Side-chain requirements of a minibinder directed at an NlpC/P60 domain-containing protein

The starting design was a 77-residue minibinder that laid three strands and their neighbouring loops against an NlpC/P60 domain-containing protein from Bacillales. All structures and effects on binding described here were computed rather than measured, and reflect how a predictive model judged the interface.

Target sequence: MQIFQKSLYIVSISLFGIFIYLSEDNLEANAEEFDFTSKELRLAAKQYLDSPYLYGGTTESGFDCSGFVNRVFLDLGIELPRTSVGLFKEGESISRDELQTGDLVFFNTSGQGVSHVGIYYGGGKFIHSQSVLGVSISNLNDKWYWGTRYIGAKRIADVKLAYNPNGTIIE

Starting design: QSIELPVPKGDKKTMIVTLKNGIRLFVKIDKIKTDEGLEYFVTLVNLNQPGAPPETKLVEPKDGKLKVTNFKRAIKQ

Here is the predicted structure of the unmutated complex.
Amino acid sequence: MQIFQKSLYIVSISLFGIFIYLSEDNLEANAEEFDFTSKELRLAAKQYLDSPYLYGGTTESGFDCSGFVNRVFLDLGIELPRTSVGLFKEGESISRDELQTGDLVFFNTSGQGVSHVGIYYGGGKFIHSQSVLGVSISNLNDKWYWGTRYIGAKRIADVKLAYNPNGTIIE
Amino acid sequence: QSIELPVPKGDKKTMIVTLKNGIRLFVKIDKIKTDEGLEYFVTLVNLNQPGAPPETKLVEPKDGKLKVTNFKRAIKQ
Repeated sequence: MQIFQKSLYIVSISLFGIFIYLSEDNLEANAEEFDFTSKELRLAAKQYLDSPYLYGGTTESGFDCSGFVNRVFLDLGIELPRTSVGLFKEGESISRDELQTGDLVFFNTSGQGVSHVGIYYGGGKFIHSQSVLGVSISNLNDKWYWGTRYIGAKRIADVKLAYNPNGTIIE
Repeated sequence: QSIELPVPKGDKKTMIVTLKNGIRLFVKIDKIKTDEGLEYFVTLVNLNQPGAPPETKLVEPKDGKLKVTNFKRAIKQ
């Protein structure tokens, strides 16, 4: 947030030696820049819940994992690489403890490096298009499947988060 | 088929549910505060199919209950 400081300028109007002072105040206004809010991200992703999985798909008639990510972010005005490997090369690497709504989360489901991607939803959850179930929400750290396949996360957008009165993030 | 579950008093609740067809489900209910209020997630793990990914549903409570329907994987044998 920038504050504009207002300055006083005194302009002399010399008619018979009279001086008149003018004030110019500069108030710095600080703009908080962000791509979208956490609410906008969640709503954009949730609209596709239960869409089927389709290899190569990029629409609600069917998505693959990176096709779903592409569509959600395109709806929010951001173009991204089409593949999960390409997505993994984008943005800032994010540690598990610093995950925020909108971060991309990556998994090894093939046994050979990055093969799956989703969007961190908040609250230990991510939303993704997976085979069989299609667009669905899963637990990031579950002991049954996803927790052991997790590779890492990337932040590719500036998301305005919501906060509780005590300063913690609303998930 | 449907499963009716209690709304948890705390942030989460776990249980084992045995379906009429003999399938045993590990069930986890998470309560999460979001931008639009409370959201409830029900995670189902089919204990008769080891290695399959869990199935999670976003469920709105009605009449003090969480009714979970439309399973795609959790009830397959």

At the centre of the modelled interface, binder Phe41 rested against target Tyr121, Lys125 and Ile137, while binder Asp30 and Glu39 formed salt bridges with target Lys125 and Lys46, respectively. Binder Phe26, Val45, Leu47 and Pro54 gathered around target Trp144. The binder loop carrying Asp35 and Glu36 met a target helix bearing Ser38, Lys39, Arg42 and Leu43. A script chose the replacements, and each candidate was built from the running best and compared with it.

(1) The sequence containing p.Asp35Asn, p.Phe41Trp and p.Glu55Asn was predicted to bind far more loosely than the starting design. Binder Asp35 had formed hydrogen bonds to target Ser38 and the Lys39 backbone and a salt bridge with Arg42, while binder Phe41 had occupied the central patch and Glu55 had touched target Leu133. The candidate could not be placed reliably on the target. Lost charge or crowding by the larger ring may have contributed, but the effects were inseparable, and the starting design was retained.

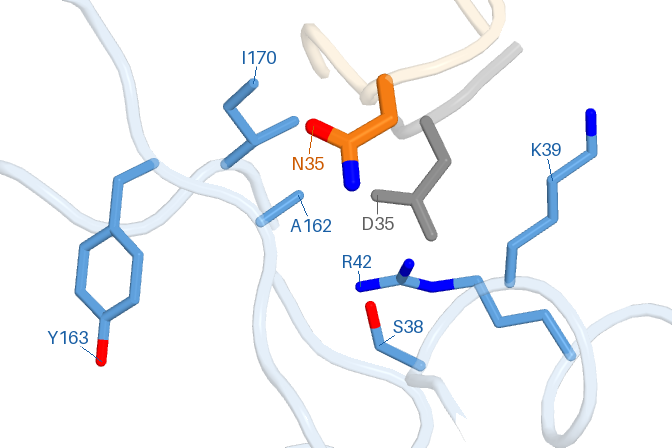
Replacement p.Asp35Asn laid onto the earlier design's pose, with the old side chain in gray, the new one in orange, and target Ser38, Lys39, Arg42, Ala162, Tyr163 and Ile170 in blue. These views use one predicted model apiece and draw its polar contacts as dashes; the text counts only contacts that most of the models share.

(2) When p.Glu36Leu was introduced, predicted binding improved. The glutamate had touched target Lys39 and Leu43, whereas leucine also reached Arg42 and Lys46. Although this helix is basic, Leu43 and the long aliphatic stems of its neighbours offer a nonpolar surface, which probably suited leucine better. Binder Lys72 lost its hydrogen bond to the backbone of target Leu133, yet the candidate became the running best.

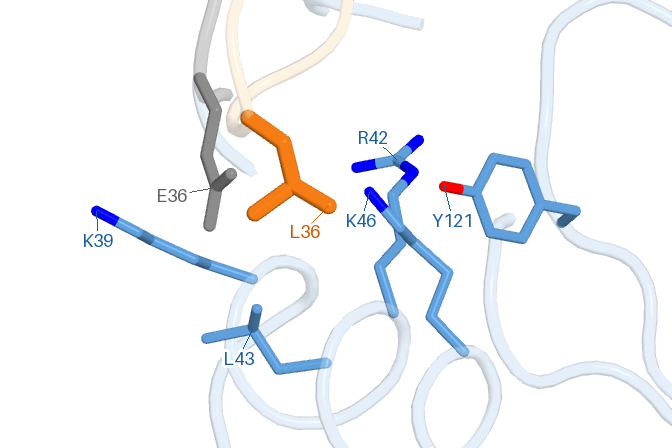
Replacement p.Glu36Leu beside target Lys39, Arg42, Leu43, Lys46 and Tyr121.

(3) For p.Phe26Leu, p.Leu36Gln and p.Gly51Lys together, the prediction was much worse binding. Binder Phe26 had lain against target Trp144, binder Leu36 had covered the helix, and binder Gly51 had grazed target Tyr145. No dependable arrangement emerged afterwards. Removing an aromatic ring and making position 36 polar could have eroded two nonpolar contacts, although no single replacement could be blamed. None was kept.

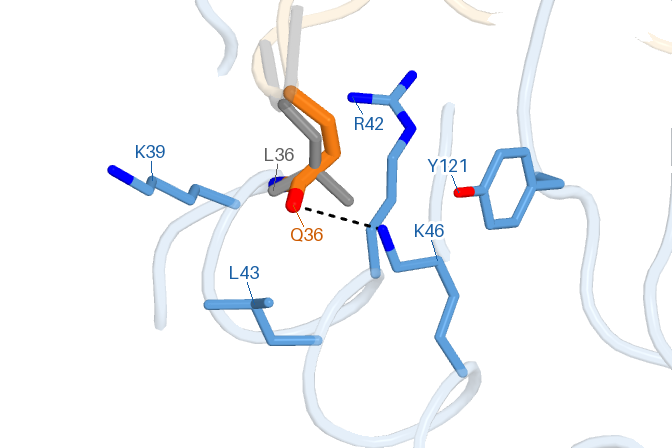
Replacement p.Leu36Gln with target Lys39, Arg42, Leu43, Lys46 and Tyr121.

(4) With p.Thr43Ile, the modelled complex stayed about as strong as before. Threonine had formed a hydrogen bond with target Asn139, which isoleucine, lacking a hydroxyl, only brushed. That bond therefore seemed to contribute little, perhaps because water can satisfy the same groups. The running best kept Thr43.

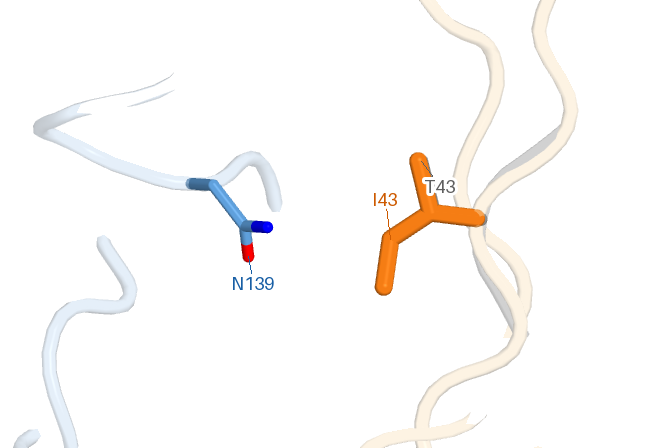
Replacement p.Thr43Ile next to target Asn139.

(5) The replacements p.Ile32Val, p.Lys33Gln and p.Thr56Val left the design a stronger predicted binder. Binder Ile32 had leaned on target Gly123 and Lys125, while the shorter valine only skimmed Gly123 and Glu171. In the running best, Lys33 had made marginal contact with target Ile170 and Glu171; glutamine restored the starting design's backbone-to-backbone hydrogen bond with Glu171. Binder Val56 met target Ile137 as threonine had, but exchanged a hydroxyl for a methyl, plausibly a better match for a nonpolar neighbour. The credit could not be divided, and all three were carried forward.

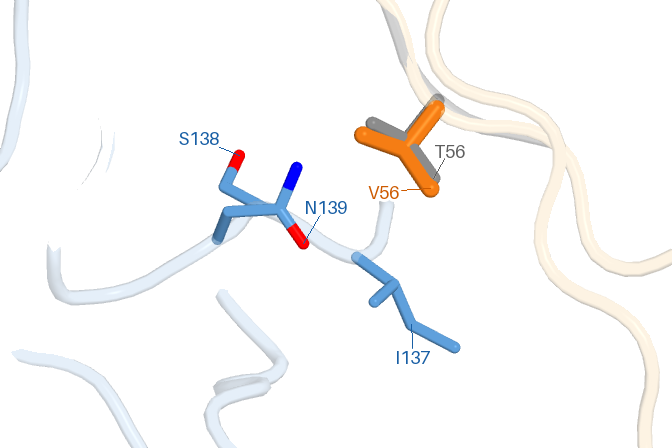
Replacement p.Thr56Val with target Ile137, Ser138 and Asn139.

(6) The sequence containing p.Ala52Ile was computed to bind much more loosely. The alanine lay in a binder loop without persistent target contact, yet the candidate had no well-defined position on the target. The contacts did not explain this result, although a bulky, branched residue might have disturbed the loop carrying binder Pro53 and Pro54. Alanine was retained.

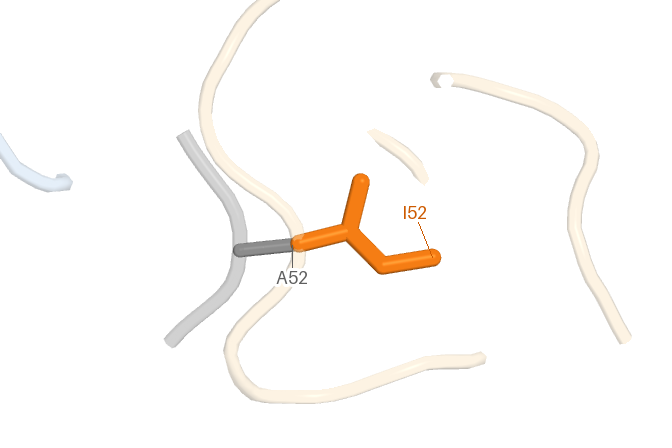
Replacement p.Ala52Ile laid onto the earlier design's pose, with no target residue near enough to be drawn.

(7) When p.Val45Thr was introduced into the running best, predicted binding declined sharply. Valine, on the binder's fourth strand, had pressed against target Trp144, and the threonine candidate could not be positioned with confidence. Because the two side chains are nearly identical in shape, the likely cause was a polar hydroxyl placed against the indole ring. The replacement was discarded.

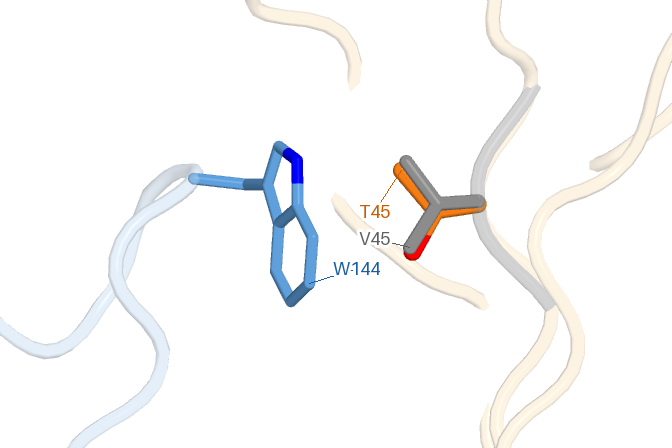
Replacement p.Val45Thr superimposed on the earlier design's pose, beside target Trp144.

(8) For p.Phe26Tyr, p.Val32Ala and p.Glu39Gly, the computed verdict was far worse binding. Binder Phe26 had contacted target Trp144, and binder Val32 had lightly touched target Gly123 and Glu171. Binder Glu39 had paired with target Lys46 while both hydrogen bonding to and resting on Tyr121. No reliable complex remained to inspect. Glycine would remove those side-chain interactions and might loosen the fourth strand, but its effect was not isolated. All three were set aside.

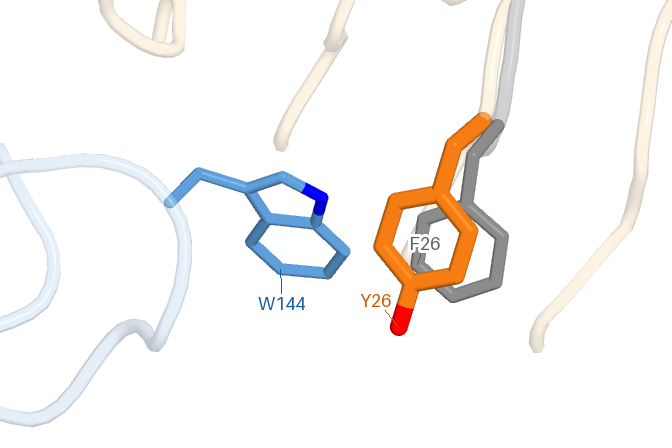
Replacement p.Phe26Tyr laid onto the earlier design's pose, with target Trp144.

(9) Owing to p.Phe41His, the modelled complex weakened greatly. Phenylalanine had sat among target Tyr121, Lys125 and Ile137, whereas the histidine candidate found no settled placement. Histidine is aromatic but smaller and more polar, which suggested that this patch depended on a hydrophobic ring. The tryptophan of candidate 1 was compatible with a size limit as well, though confounded by its companions. Phe41 stayed.

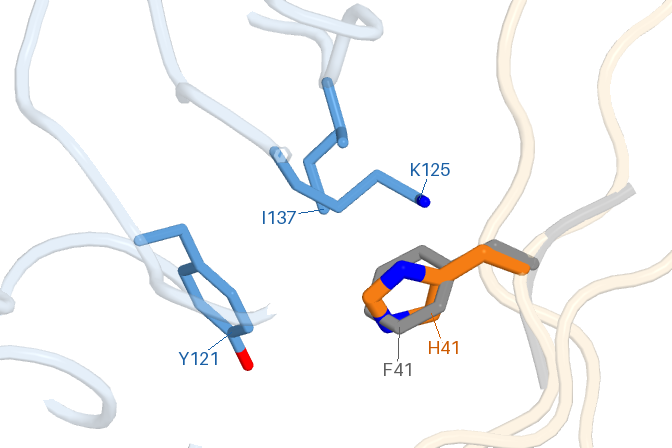
Replacement p.Phe41His overlaid on the earlier design's pose, among target Tyr121, Lys125 and Ile137.

(10) Together, p.Asp35Ala, p.Val45Phe and p.Gly51Val left the design a weaker predicted binder. Binder Ala35 touched target Ser38 and Lys39 without the aspartate's hydrogen bonds or salt bridge. Binder Phe45 still met target Trp144, while position 51 lost its faint contact with target Tyr145. Elsewhere, binder Glu39 and Lys57 gained salt bridges with target Arg42 and Asp50, respectively, and binder Val56 reached target Ser138. However, binder Leu36 parted from target Lys46, and binder Glu39 from target Tyr121. The interface appeared to have shifted unfavourably, through no identifiable single replacement, and the running best stood.

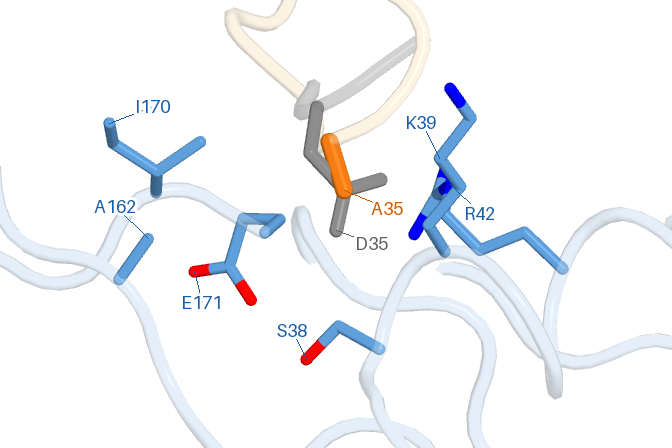
Replacement p.Asp35Ala with target Ser38, Lys39, Arg42, Ala162, Ile170 and Glu171.

(11) The sequence containing p.Asp30Thr was expected to bind far more loosely. Aspartate, on the binder's third strand, had formed a salt bridge with target Lys125, and with neutral threonine the binding geometry became uncertain. The charge pair was probably important, possibly also for holding that lysine against binder Phe41. Asp30 was retained.

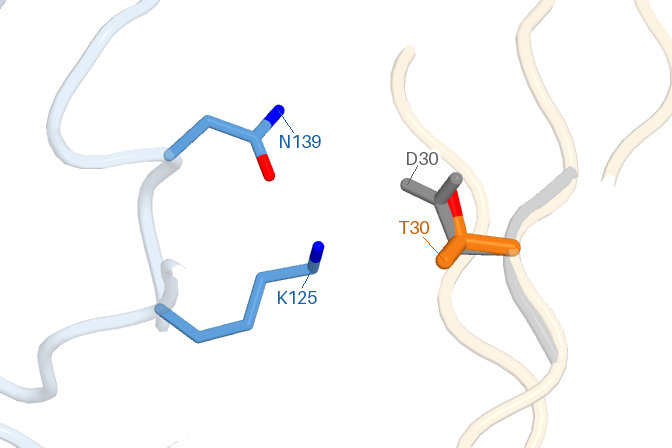
Replacement p.Asp30Thr laid onto the earlier design's pose, near target Lys125 and Asn139.

(12) When p.Gln33Glu was introduced, predicted binding held roughly steady. The backbone hydrogen bond to target Glu171 gave way to glancing contacts with Ile170 and Glu171. Neither losing this bond nor adding a negative charge near the target's acidic terminus appeared costly. The running best kept Gln33.

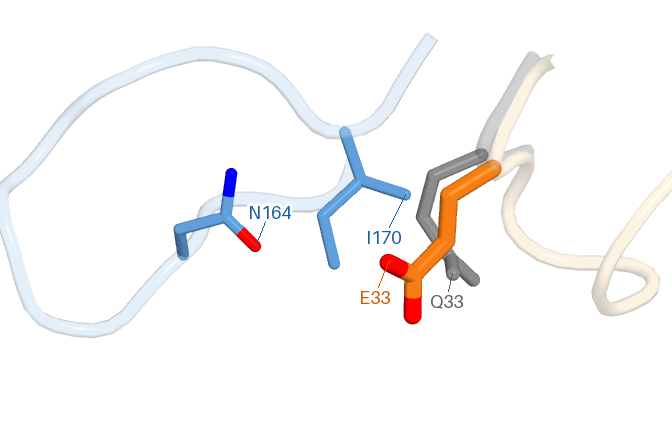
Replacement p.Gln33Glu with target Asn164 and Ile170.

(13) For p.Asp35Trp, p.Glu39Trp and p.Arg73Ser, the prediction was much poorer binding. Binder Asp35 and Glu39 had paired with target Arg42 and Lys46. Binder Arg73 had hydrogen bonded to target Gln130 and the Ser131 backbone while lying along Val132 and Leu133. The candidate yielded no trustworthy placement. Two bulky rings near the helix and the loss of arginine's reach were both plausible causes, and none of the three was adopted.

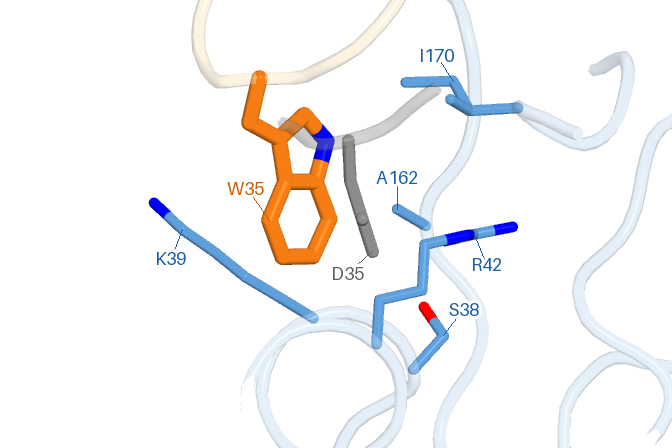
Replacement p.Asp35Trp superimposed on the earlier design's pose, with target Ser38, Lys39, Arg42, Ala162 and Ile170.

(14) With p.Asp35Thr, the computed strength of the complex remained much as before. Threonine touched target Lys39 and Ile170 but made neither the aspartate's hydrogen bonds nor its salt bridge to Arg42, and binder Leu36 lost contact with target Lys46. Those polar bonds thus seemed replaceable, so their loss alone was unlikely to explain candidates 1, 10 and 13. The running best was unchanged.

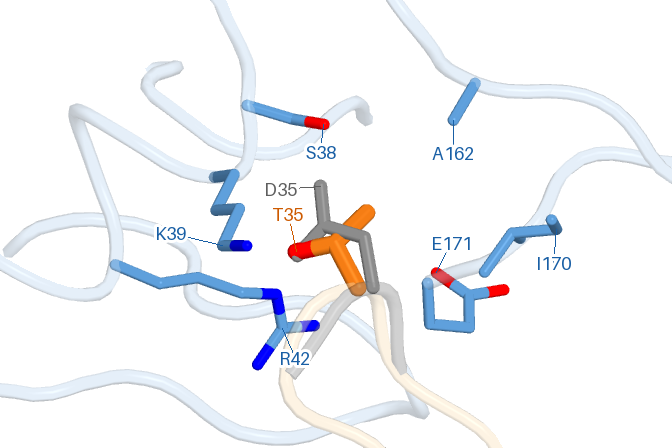
Replacement p.Asp35Thr beside target Ser38, Lys39, Arg42, Ala162, Ile170 and Glu171.

(15) The replacement p.Lys9Glu left the design a stronger predicted binder. Neither residue at this loop position made sustained contact with the target, and the only gain was that binder Asp35 settled against target Ser38. The contacts offered little explanation, and an indirect effect of charge or loop shape remained conjecture. This candidate became the running best.

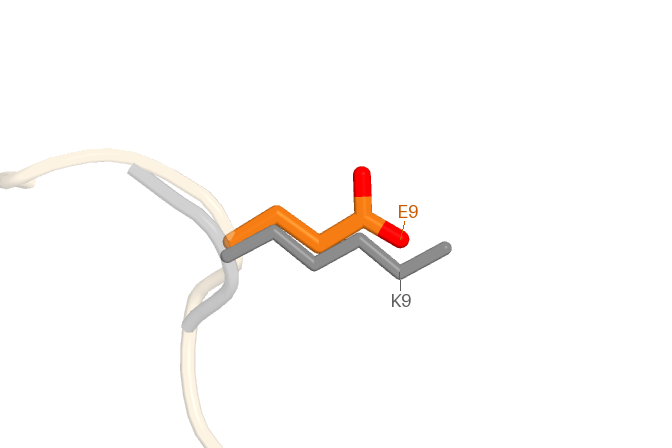
Replacement p.Lys9Glu, with no target residue close enough to be drawn.

The best design overall was candidate 15, which carried p.Lys9Glu, p.Ile32Val, p.Lys33Gln, p.Glu36Leu and p.Thr56Val. It was predicted to bind far better than the starting design, and its interface was modelled with confidence.

Final design: QSIELPVPEGDKKTMIVTLKNGIRLFVKIDKVQTDLGLEYFVTLVNLNQPGAPPEVKLVEPKDGKLKVTNFKRAIKQ

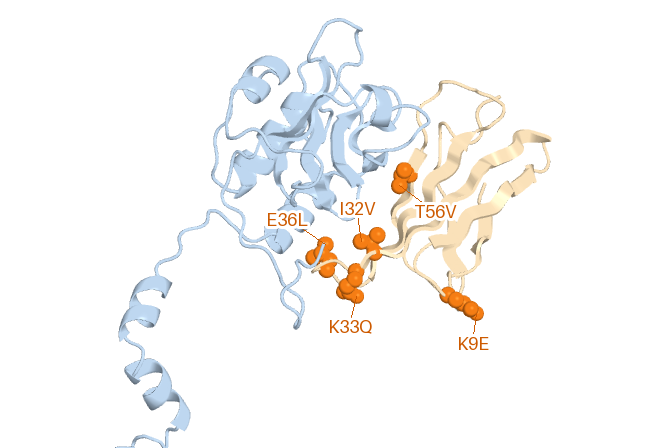
The whole final complex, with the target in pale blue, the binder in pale orange and the side chains that differ from the start as orange spheres.

Taken together, the predictions favoured a binder with hydrophobic contacts bordered by acidic side chains. The clearest preferences were phenylalanine at binder position 41 against target Tyr121, Lys125 and Ile137, nonpolar valine at 45 against target Trp144, leucine at 36 along the target helix, and aspartate at 30 opposite target Lys125. Binder Phe26, Glu39, Val56 and Arg73 also supplied contacts, but were tested only in combinations, and Glu9 was favoured without a clear structural reason. Binder positions 33, 35 and 43 each tolerated a replacement that cost hydrogen bonds. The predictions argued against polar residues at 41 and 45, against removing the charge at 30, and against isoleucine in place of the small alanine at 52.